Designing an antibody Fv against a Nitrosopumilaceae response regulator receiver domain

A phenylalanine on one of the target's strands is the landmark of this site, touched by both chains of the starting antibody. The target is a response regulator receiver domain protein from Nitrosopumilaceae.

Target sequence: MSKKFPIVLIIDDAQKFREFCEFVIKRTTKWIRVYVAKDGLEGLKMYEQYEPDLILLDLNMPKVDGFDVLKYIIKKDKNTKIIVTTSYDDSQENINRVIKLGAISFLAKPMNHIILMKTVSDALYNGKTTGLNNVKSTVSNLH

Starting Fv: VH: EVQLLESGGGLVQPGGSLRLSCAASGFTVSDHAMNWVRQAPGKGLEWVSSIYNYGDSTYYADSVKGRFTISRDNSKNTLYLQMNSLRAEDTAVYYCAGHLFRQLTEVWGQGTTVTVSS VL: DIQMTQSPSSLSASVGDRVTITCRSSQRISVYLNWYQQKPGKAPKLLIFVAKYRASGVPSRFRGSGSETDFTLTISGLQPEDSATYYCQQENSFTYTFGGGTKVEIK

The two are predicted to dock like this:
Amino acid sequence: MSKKFPIVLIIDDAQKFREFCEFVIKRTTKWIRVYVAKDGLEGLKMYEQYEPDLILLDLNMPKVDGFDVLKYIIKKDKNTKIIVTTSYDDSQENINRVIKLGAISFLAKPMNHIILMKTVSDALYNGKTTGLNNVKSTVSNLH
Amino acid sequence: EVQLLESGGGLVQPGGSLRLSCAASGFTVSDHAMNWVRQAPGKGLEWVSSIYNYGDSTYYADSVKGRFTISRDNSKNTLYLQMNSLRAEDTAVYYCAGHLFRQLTEVWGQGTTVTVSS
Amino acid sequence: DIQMTQSPSSLSASVGDRVTITCRSSQRISVYLNWYQQKPGKAPKLLIFVAKYRASGVPSRFRGSGSETDFTLTISGLQPEDSATYYCQQENSFTYTFGGGTKVEIK
């Protein structure tokens, strides 16, 4: 029937990072829907509303700790794909902790468009590639 | 126990072909990014190729692009490197490696030797 | 093509010493740099990923630091088992590049 486009939710209080993610993902493909949330509360509302296929989650947010957002989402669905974004200054202990809590990867900021899209594409693909291959084949097969 | 075991190395003439295999045990190859890295005798490490766990996206060093093909067979839990049009400078020990993010480590095989010589 | 230059190419030090190995990239790579240890006849072993995070089982005497183009690996309190060749590697691209290596020998 109707085709579901993959949904990426960016939960990060840094406006420039949210804009970077939106720009890069939308420039690479029109088949991924991107939603952004400026804090953990807005992020949790959007998580419930959109049921995203991938979440990029900032650890260092005001009001609601990124660890608390991670715990909440994983408790509701252990299979939710969450990539934690972090500043270079984050400790070894924090990286170890997000892995234990169920994050599938982490990204250090700043990153370039190659690292972002490689990570997003790899996380969204589910072995059959039906949705993502249709998007990528538009680029590959147009020659 | 997590292990990788390379095989398929040997002596081959320039212009010849070989296929390297990398059998994995203790983890699923399709769940992880996998790499081939080579080391010429007495030299440093050189990345050769990667295949990513999703989408089977493949990437190659410029020195091997068009000649080498990385692939995997999930039913055999095995990574492959097809090497065509071999040159003397391809002589090296070839390692396969997998990135195990949840374990904060990588697993490496012990290597298989490829010698390209007349 | 991102080139990685390691310095020094070799060094000799005593047990208990602090040693520092540097790695410079030809382009800005943020913090997407790894450090590897390789002993003769063995496969490489991941020590440090993303500039500063230790891989599982790596002793705390190994510390990585740096960003953009200049990176260091420091071994504080050198041990006999640390005799090896050390490589940096960038992964800020679809292609990866190793440095030329630094051989560390125990006096």
């Amino acid at each position: 029937m109707s085709k579901k486009f993959p949904i990426v939710l960016i939960i990060d209080d840094a406006q420039k990072f949210r804009e970077f993610c939106e720009f890069v993902i939308k420039r690479t493909t029109k088949w991924i829907r991107v939603y952004v949330a400026k804090d953990g509360l807005e992020g949790l509302k959007m998580y419930e509303q959109y049921e995203p296929d991938l979440i990029l989650l900032d650890l260092n947010m005001p009001k609601v700790d990124g660890f608390d957002v991670l715990k909440y989402i994983i408790k509701k669905d252990k299979n939710t794909k969450i990539i934690v974004t972090t500043s270079y200054d984050d400790s070894q202990e924090n990286i170890n902790r997000v892995i234990k809590l169920g994050a599938i990867s982490f990204l250090a900021k700043p990153m370039n468009h190659i690292i972002l899209m490689k990570t997003v594409s790899d996380a969204l693909y589910n072995g059959k590639t039906t949705g993502l291959n249709n998007v990528k084949s538009t680029v590959s097969n147009l020659h | 126990e997590v292990q990788l075991l390379e095989s398929g190395g040997g002596l081959v003439q320039p212009g010849g072909s070989l296929r390297l295999s990398c059998a994995a045990s203790g983890f699923t190859v399709s769940d992880h990014a996998m790499n081939w890295v080579r080391q010429a005798p007495g030299k440093g490490l050189e990345w050769v190729s990667s295949i990513y766990n999703y989408g089977d996206s493949t990437y190659y060093a410029d020195s091997v692009k068009g000649r080498f093909t990385i692939s995997r067979d999930n039913s055999k839990n095995t990574l492959y490197l097809q090497m065509n049009s071999l040159r003397a400078e391809d002589t090296a020990v070839y390692y396969c490696a997998g990135h195990l993010f949840r374990q904060l480590t990588e697993v490496w095989g012990q290597g298989t030797t490829v010698t390209v010589s007349s | 093509d991102i080139q990685m230059t390691q310095s020094p190419s070799s060094l000799s030090a005593s047990v208990g010493d602090r040693v520092t190995i540097t790695c410079r990239s030809s382009q800005r790579i943020s913090v997407y740099l790894n450090w590897y240890q390789q002993k003769p006849g063995k496969a490489p072993k991941l020590l440090i990923f993303v500039a500063k995070y230790r891989a599982s089982g790596v002793p705390s005497r190994f510390r990585g630091s740096g960003s953009e183009t200049d990176f260091t690996l420091t071994i504080s309190g050198l041990q006999p088992e640390d005799s090896a060749t050390y490589y940096c590697q960038q992964e800020n691209s679809f292609t990866y590049t190793f440095g030329g290596g630094t051989k560390v020998e125990i006096k």

All structures and outcomes here are computed from models of the interface, not measured. Numbering runs sequentially along each chain. Binder residues carry VH or VL, and unprefixed residues are the target's.

That landmark is Phe106, initially met by VH Phe101 and by VL Phe49, VL Val50 and VL Tyr53. VL also reaches the loop around Tyr88, while CDR-H2 and CDR-L3 meet the helix bearing Lys118 and Asp122. Each variant is built on the working design, meaning the best so far.

1. VL Y32S comes with VL R54G. VL Tyr32 hydrogen-bonds to the Ala108 backbone and rests against Ala108, Met111 and Ile115, while VL Arg54 bonds to Gln92 through its own backbone. Grafting the pair onto the working design greatly loosens its predicted grip. No reliable pose emerges. Losing the ring's packing may be responsible, though glycine could also make CDR-L2 too flexible.

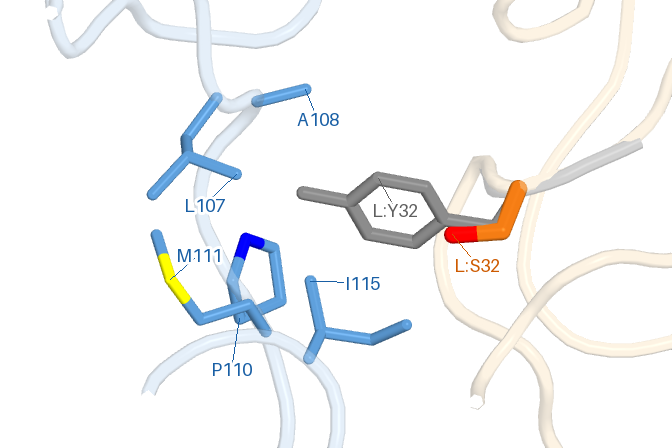
VL Y32S laid onto the earlier pose near Ala108, Met111 and Ile115, with the old side chain gray, the new one orange and target residues blue. Here and below, any dashes link polar atoms that lie close in one sampled model; the text counts only contacts that most of the models share.

2. VH Y54R is paired with VL Y96E. VH Tyr54 lies against Asp122 and Ala123, its backbone bonding to Asp122, and VL Tyr96 grazes Lys118. Seemingly, predicted affinity is far lower than the working design's. The Fv cannot be placed with confidence. Arginine near an aspartate looks attractive, but trading two rings for charges may cost more in packing and desolvation than it returns.

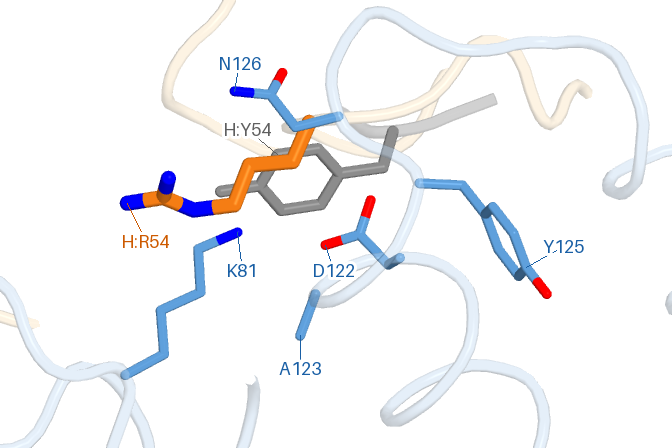
VH Y54R beside Asp122, Ala123 and Tyr125.

3. VH Y54K replaces the same tyrosine, and VH F101T replaces a ring touching Ile99, Ile104, Ser105 and Phe106. For this variant, computed affinity falls steeply. There is no dependable pose to inspect. Threonine is probably too small to cover that largely hydrophobic patch, but its effect cannot be separated from the lysine's.

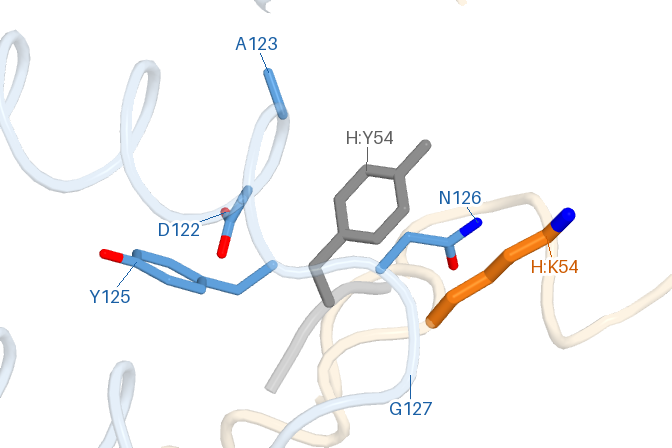
VH Y54K near Asp122, Ala123 and Asn126.

4. VL Y32F removes the hydroxyl from the tyrosine bonded to Ala108, and VL F49K replaces a framework contact with Phe106. Grafting them in weakens the modelled grip severely, so the starting Fv remains the working design. The binding mode becomes uncertain. A lost hydrogen bond, a charge pressed against Phe106, or both could account for it.

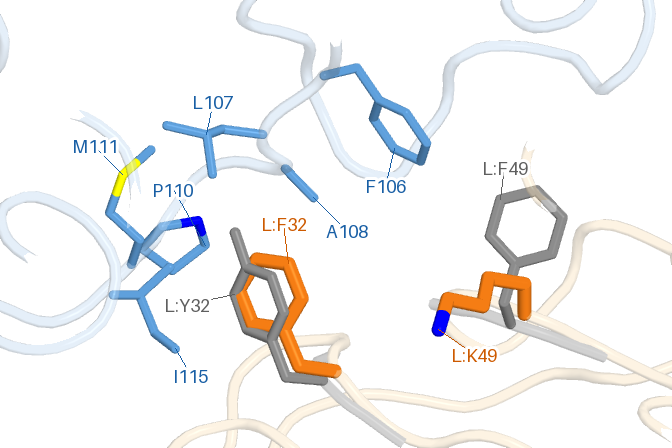
VL Y32F and VL F49K laid onto the earlier pose, with Phe106, Ala108 and Met111.

5. VH Y54F and VH G55L change the tyrosine at Asp122 and a glycine that brushes Tyr125. Predicted affinity comes out higher, and this becomes the working design. The pose shifts: VH Phe54 meets Thr29, Ser121 and Leu132, its backbone bonding to Ser121, and VH Leu55 leans on Lys136. VH Phe101 leaves Ile99 and Phe106 for Ala123, and VH Tyr52 loses its bond to Lys118. The more hydrophobic loop tip plausibly finds a better seat.

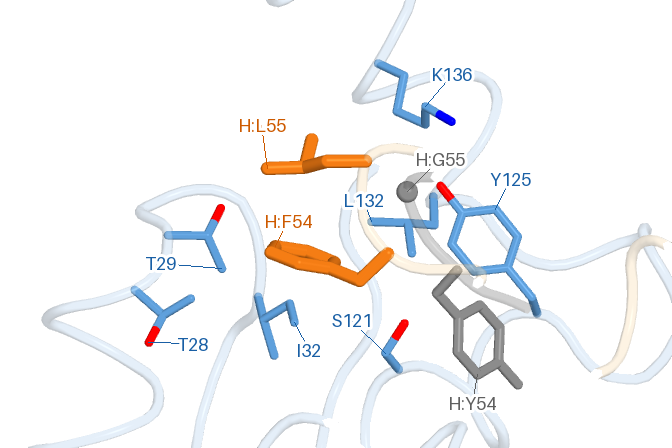
VH Y54F and VH G55L near Thr29, Ser121, Leu132 and Lys136, with the old binder laid onto the new pose.

6. VL R54L alters a residue whose backbone bonds to Gln92. For this variant, predicted affinity stays about level, and the substitution is not kept. Leucine makes the same bond, with some contacts rearranging elsewhere. A main-chain interaction presumably has little need of the arginine side chain.

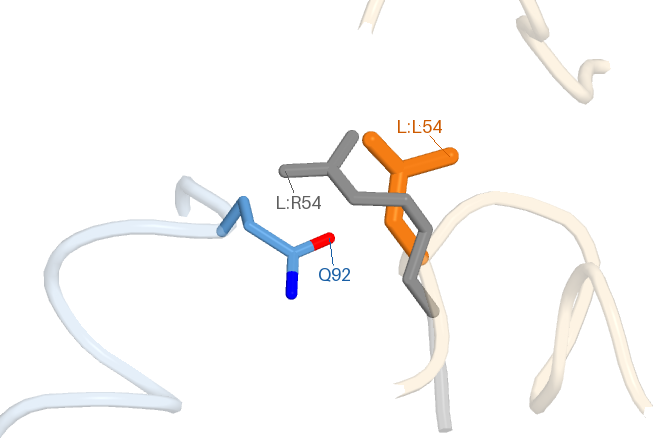
VL R54L next to Gln92.

7. VH Y52W enlarges a ring on Lys118, and VH F101Y adds a hydroxyl to one touching Ile104, Ser105, Asp122 and Ala123. Grafting both onto the working design improves its predicted grip, and they are kept. VH Trp52 stays on Lys118, VH Tyr101 contacts Ser105 and Asp122, and VL Tyr96 gains a hydrogen bond to Lys118 as other CDR-L3 contacts there lapse. The indole may cover the lysine's aliphatic stem better, though either substitution could carry the gain.

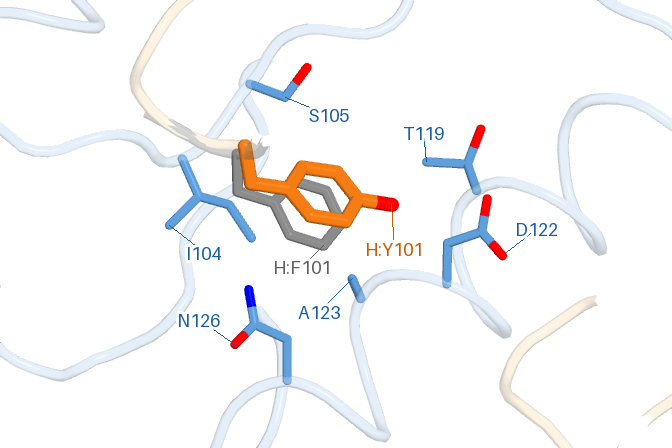
VH F101Y among Ile104, Ser105, Asp122 and Ala123.

8. VL Y32N alone replaces the tyrosine spanning Ala108, Met111 and Ile115. Seemingly, computed affinity is lower than the working design's. Asparagine retains only the Ile115 contact. It is polar but probably too short to reach the Ala108 backbone or cover Met111, which argues that the tyrosine matters in its own right.

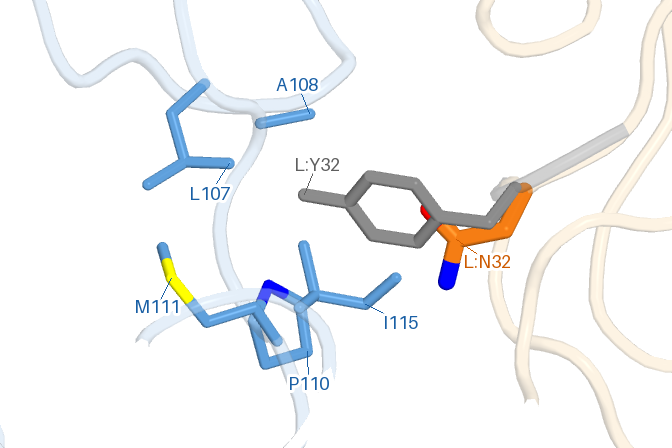
VL Y32N facing Ala108, Met111 and Ile115.

9. VH Y101S removes the ring beside Ser105 and Asp122, while VL Y32Q removes the one at Ala108. For this variant, predicted affinity drops sharply. No convincing complex forms in the model. Stripping an aromatic contact from each chain likely leaves too little matching surface.

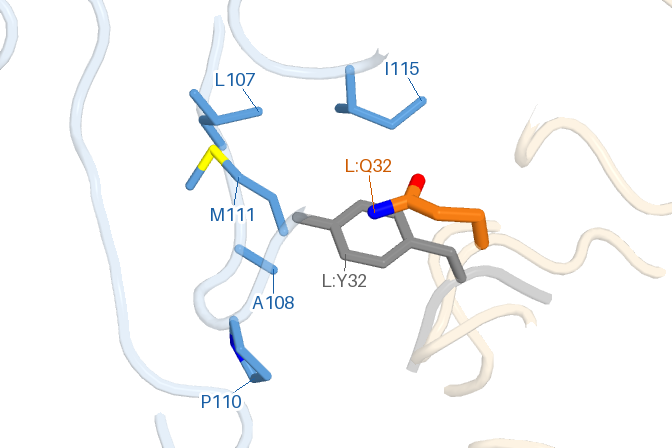
VL Y32Q near Ala108, Pro110 and Met111.

10. VH L55K puts a charge where leucine rests on Lys136. Grafting it in leaves the modelled grip essentially unchanged, and leucine stays. The lysine only skims Val139, while VL Arg54 picks up packing against Gln92. The particular contact between leucine and Lys136 therefore looks dispensable.

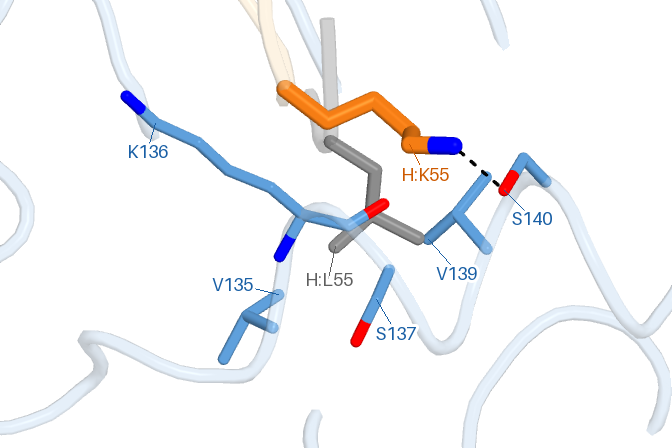
VH L55K near Lys136 and Val139.

11. VH L55G takes away the side chain on Lys136. Alongside it, VL Y53F changes a tyrosine that bonds to the Tyr88 and Asp90 backbones and touches Asp90, Gln92, Ile95 and Phe106. Predicted affinity is lower than the working design's. VL Phe53 keeps most of the packing but neither bond, and glycine makes only glancing contacts. Either loss could explain the decline.

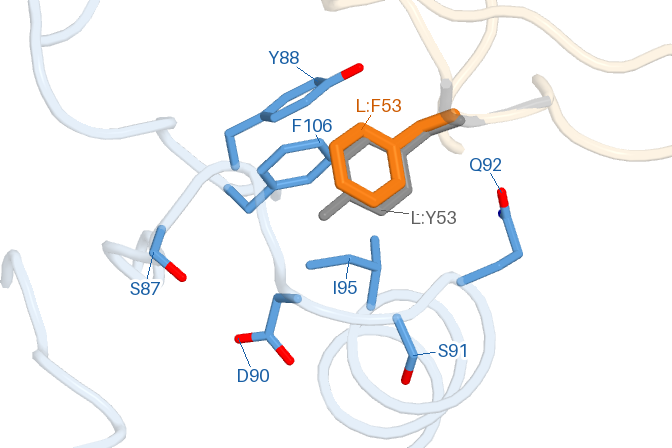
VL Y53F with Tyr88, Asp90, Ile95 and Phe106.

12. VH W52Y and VH L55G restore the starting residues at positions touching Lys118 and Lys136. For this variant, computed affinity falls. VH Tyr52 still meets Lys118, but glycine hardly reaches the target, and VL Tyr96 loses its bond to Lys118. Glycine is common to this decline and the previous one, suggesting that a side chain at VH position 55 helps, perhaps by restraining the loop.

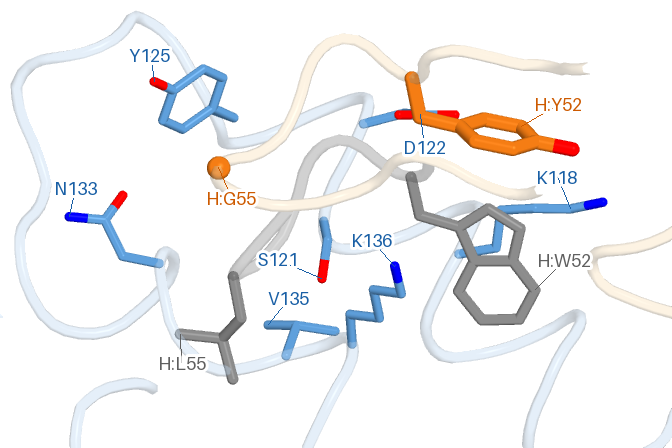
VH L55G and VH W52Y near Lys118, Tyr125 and Lys136.

13. VL Y53W enlarges the ring between the Tyr88 loop and Phe106, and VL S93R replaces a serine in faint contact with Ile114. Grafting them onto the working design loosens its predicted grip drastically. No trustworthy pose results. Tryptophan lacks the hydroxyl and may crowd its niche, while arginine could be repelled by nearby Lys118.

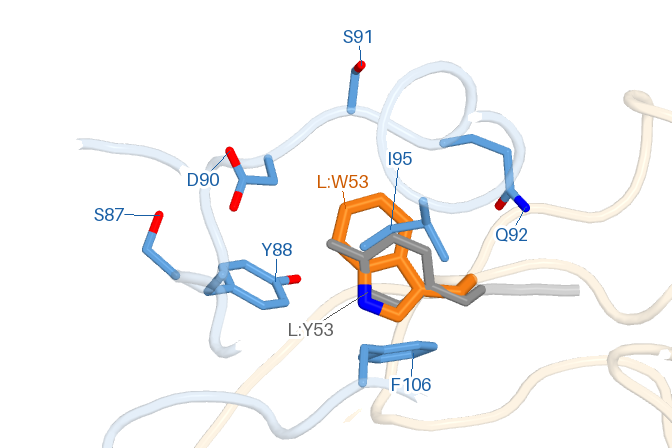
VL Y53W among Tyr88, Asp90, Gln92 and Phe106.

14. VH S57P changes a CDR-H2 serine with no consistent target contact. Seemingly, predicted affinity is higher, and proline joins the working design. It sits against Val139, while VH Trp52 gains Ser121 and VH Asn53 exchanges packing on Tyr125 for hydrogen bonds with Ser121 and Leu124. Proline restricts the backbone, so it may hold the loop in a shape that suits its neighbours.

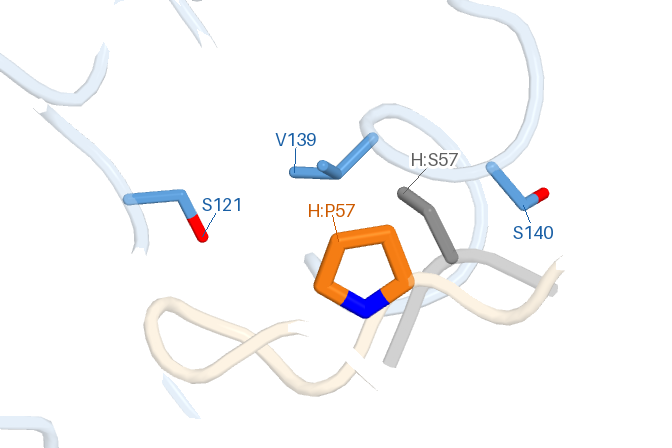
VH S57P with Ser121, Val139 and Ser140.

15. VL E91Y and VL Y96P replace two partners of Lys118, a salt bridge and a hydrogen bond respectively. For this variant, predicted affinity rises, and both are carried forward. VL Tyr91 settles against Ile115, and VL Pro96 makes no lasting contact. Elsewhere VH Phe54 reaches Trp31, VL Val50 meets Tyr88, and VL Tyr32 takes over from VL Ser30 in bonding to Pro110. Polar pairs must compete with water, so added nonpolar packing may outweigh them here.

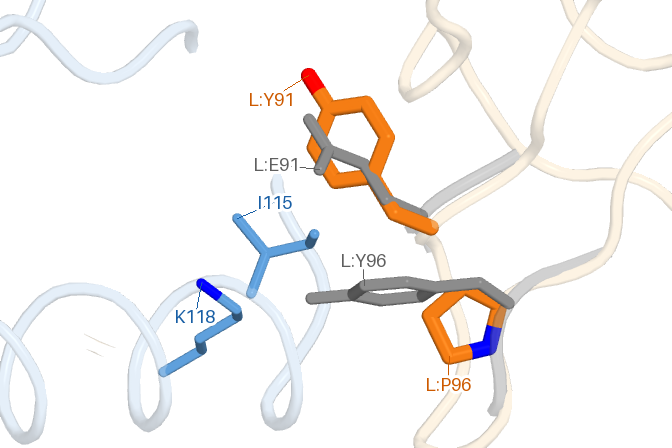
VL E91Y and VL Y96P beside Ile115 and Lys118.

16. VL Y53F removes the hydroxyl bonded to the Tyr88 and Asp90 backbones, and VL Y91L replaces the ring on Ile115. Grafting them in leaves the predicted grip about the same, and neither is adopted. VL Phe53 still touches Gln92, Ile95 and Phe106, while leucine scarcely reaches Ile115. VL Lys52 regains a bond to Asp90, possibly compensating. Neither the hydroxyl nor that ring appears essential.

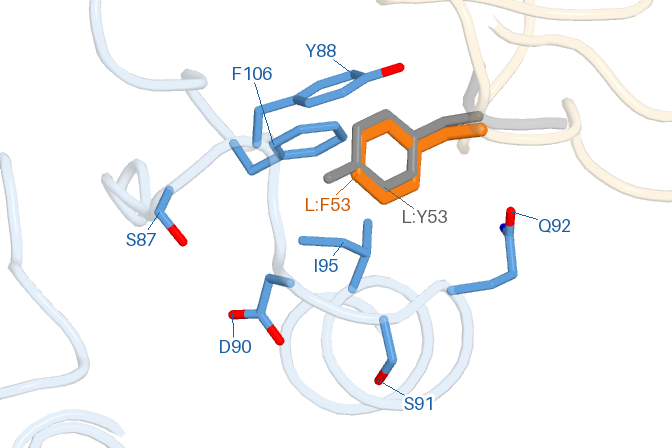
VL Y53F near Tyr88, Asp90, Gln92 and Phe106.

The best design is variant 15, predicted to bind far better than the start. It carries Y52W, Y54F, G55L, S57P and F101Y in VH, and E91Y and Y96P in VL.

Final Fv: VH: EVQLLESGGGLVQPGGSLRLSCAASGFTVSDHAMNWVRQAPGKGLEWVSSIWNFLDPTYYADSVKGRFTISRDNSKNTLYLQMNSLRAEDTAVYYCAGHLYRQLTEVWGQGTTVTVSS VL: DIQMTQSPSSLSASVGDRVTITCRSSQRISVYLNWYQQKPGKAPKLLIFVAKYRASGVPSRFRGSGSETDFTLTISGLQPEDSATYYCQQYNSFTPTFGGGTKVEIK

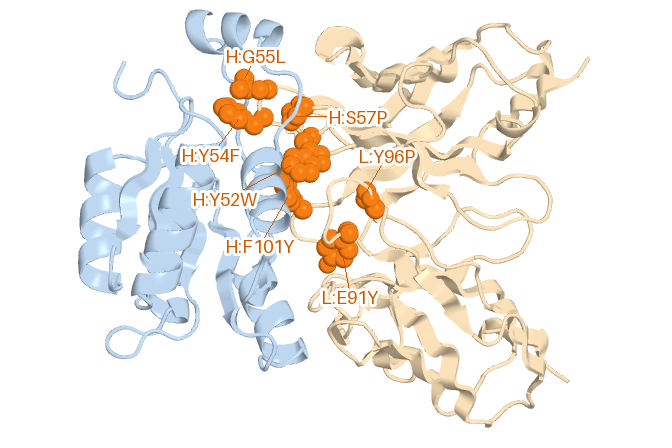
The final complex, with the target pale blue, the binder pale orange and side chains that differ from the start as orange spheres.

The predictions favor aromatic and nonpolar packing, supported by hydrogen bonds to the target's backbone. The clearest case is tyrosine at VL 32, which covers Met111 and Ile115 while bonding to Ala108 and Pro110. Around Phe106, the best model uses VL Phe49, VL Val50, VH Leu104 and a six-membered ring at VL 53, whose hydroxyl seems optional. An aromatic at VH 101 covers Ile104 and Ala123.

In CDR-H2, they favor tryptophan at VH 52 along the Lys118 helix, phenylalanine at VH 54 among Trp31, Leu124 and Leu132, leucine or lysine at VH 55, and proline at VH 57. The proline's Val139 contact does not persist in the final model, which fits a role in loop shape. In CDR-L3, tyrosine or possibly leucine at VL 91, together with proline at VL 96, is preferred over polar partners for Lys118.

They disfavor shortening VL Tyr32 and, less directly, glycine at VH 55. Small polar residues at VH 101, positive charges at VH 54, VL 49 or VL 93, glutamate at VL 96, glycine at VL 54 and tryptophan at VL 53 also look risky, although each appears only alongside a second substitution.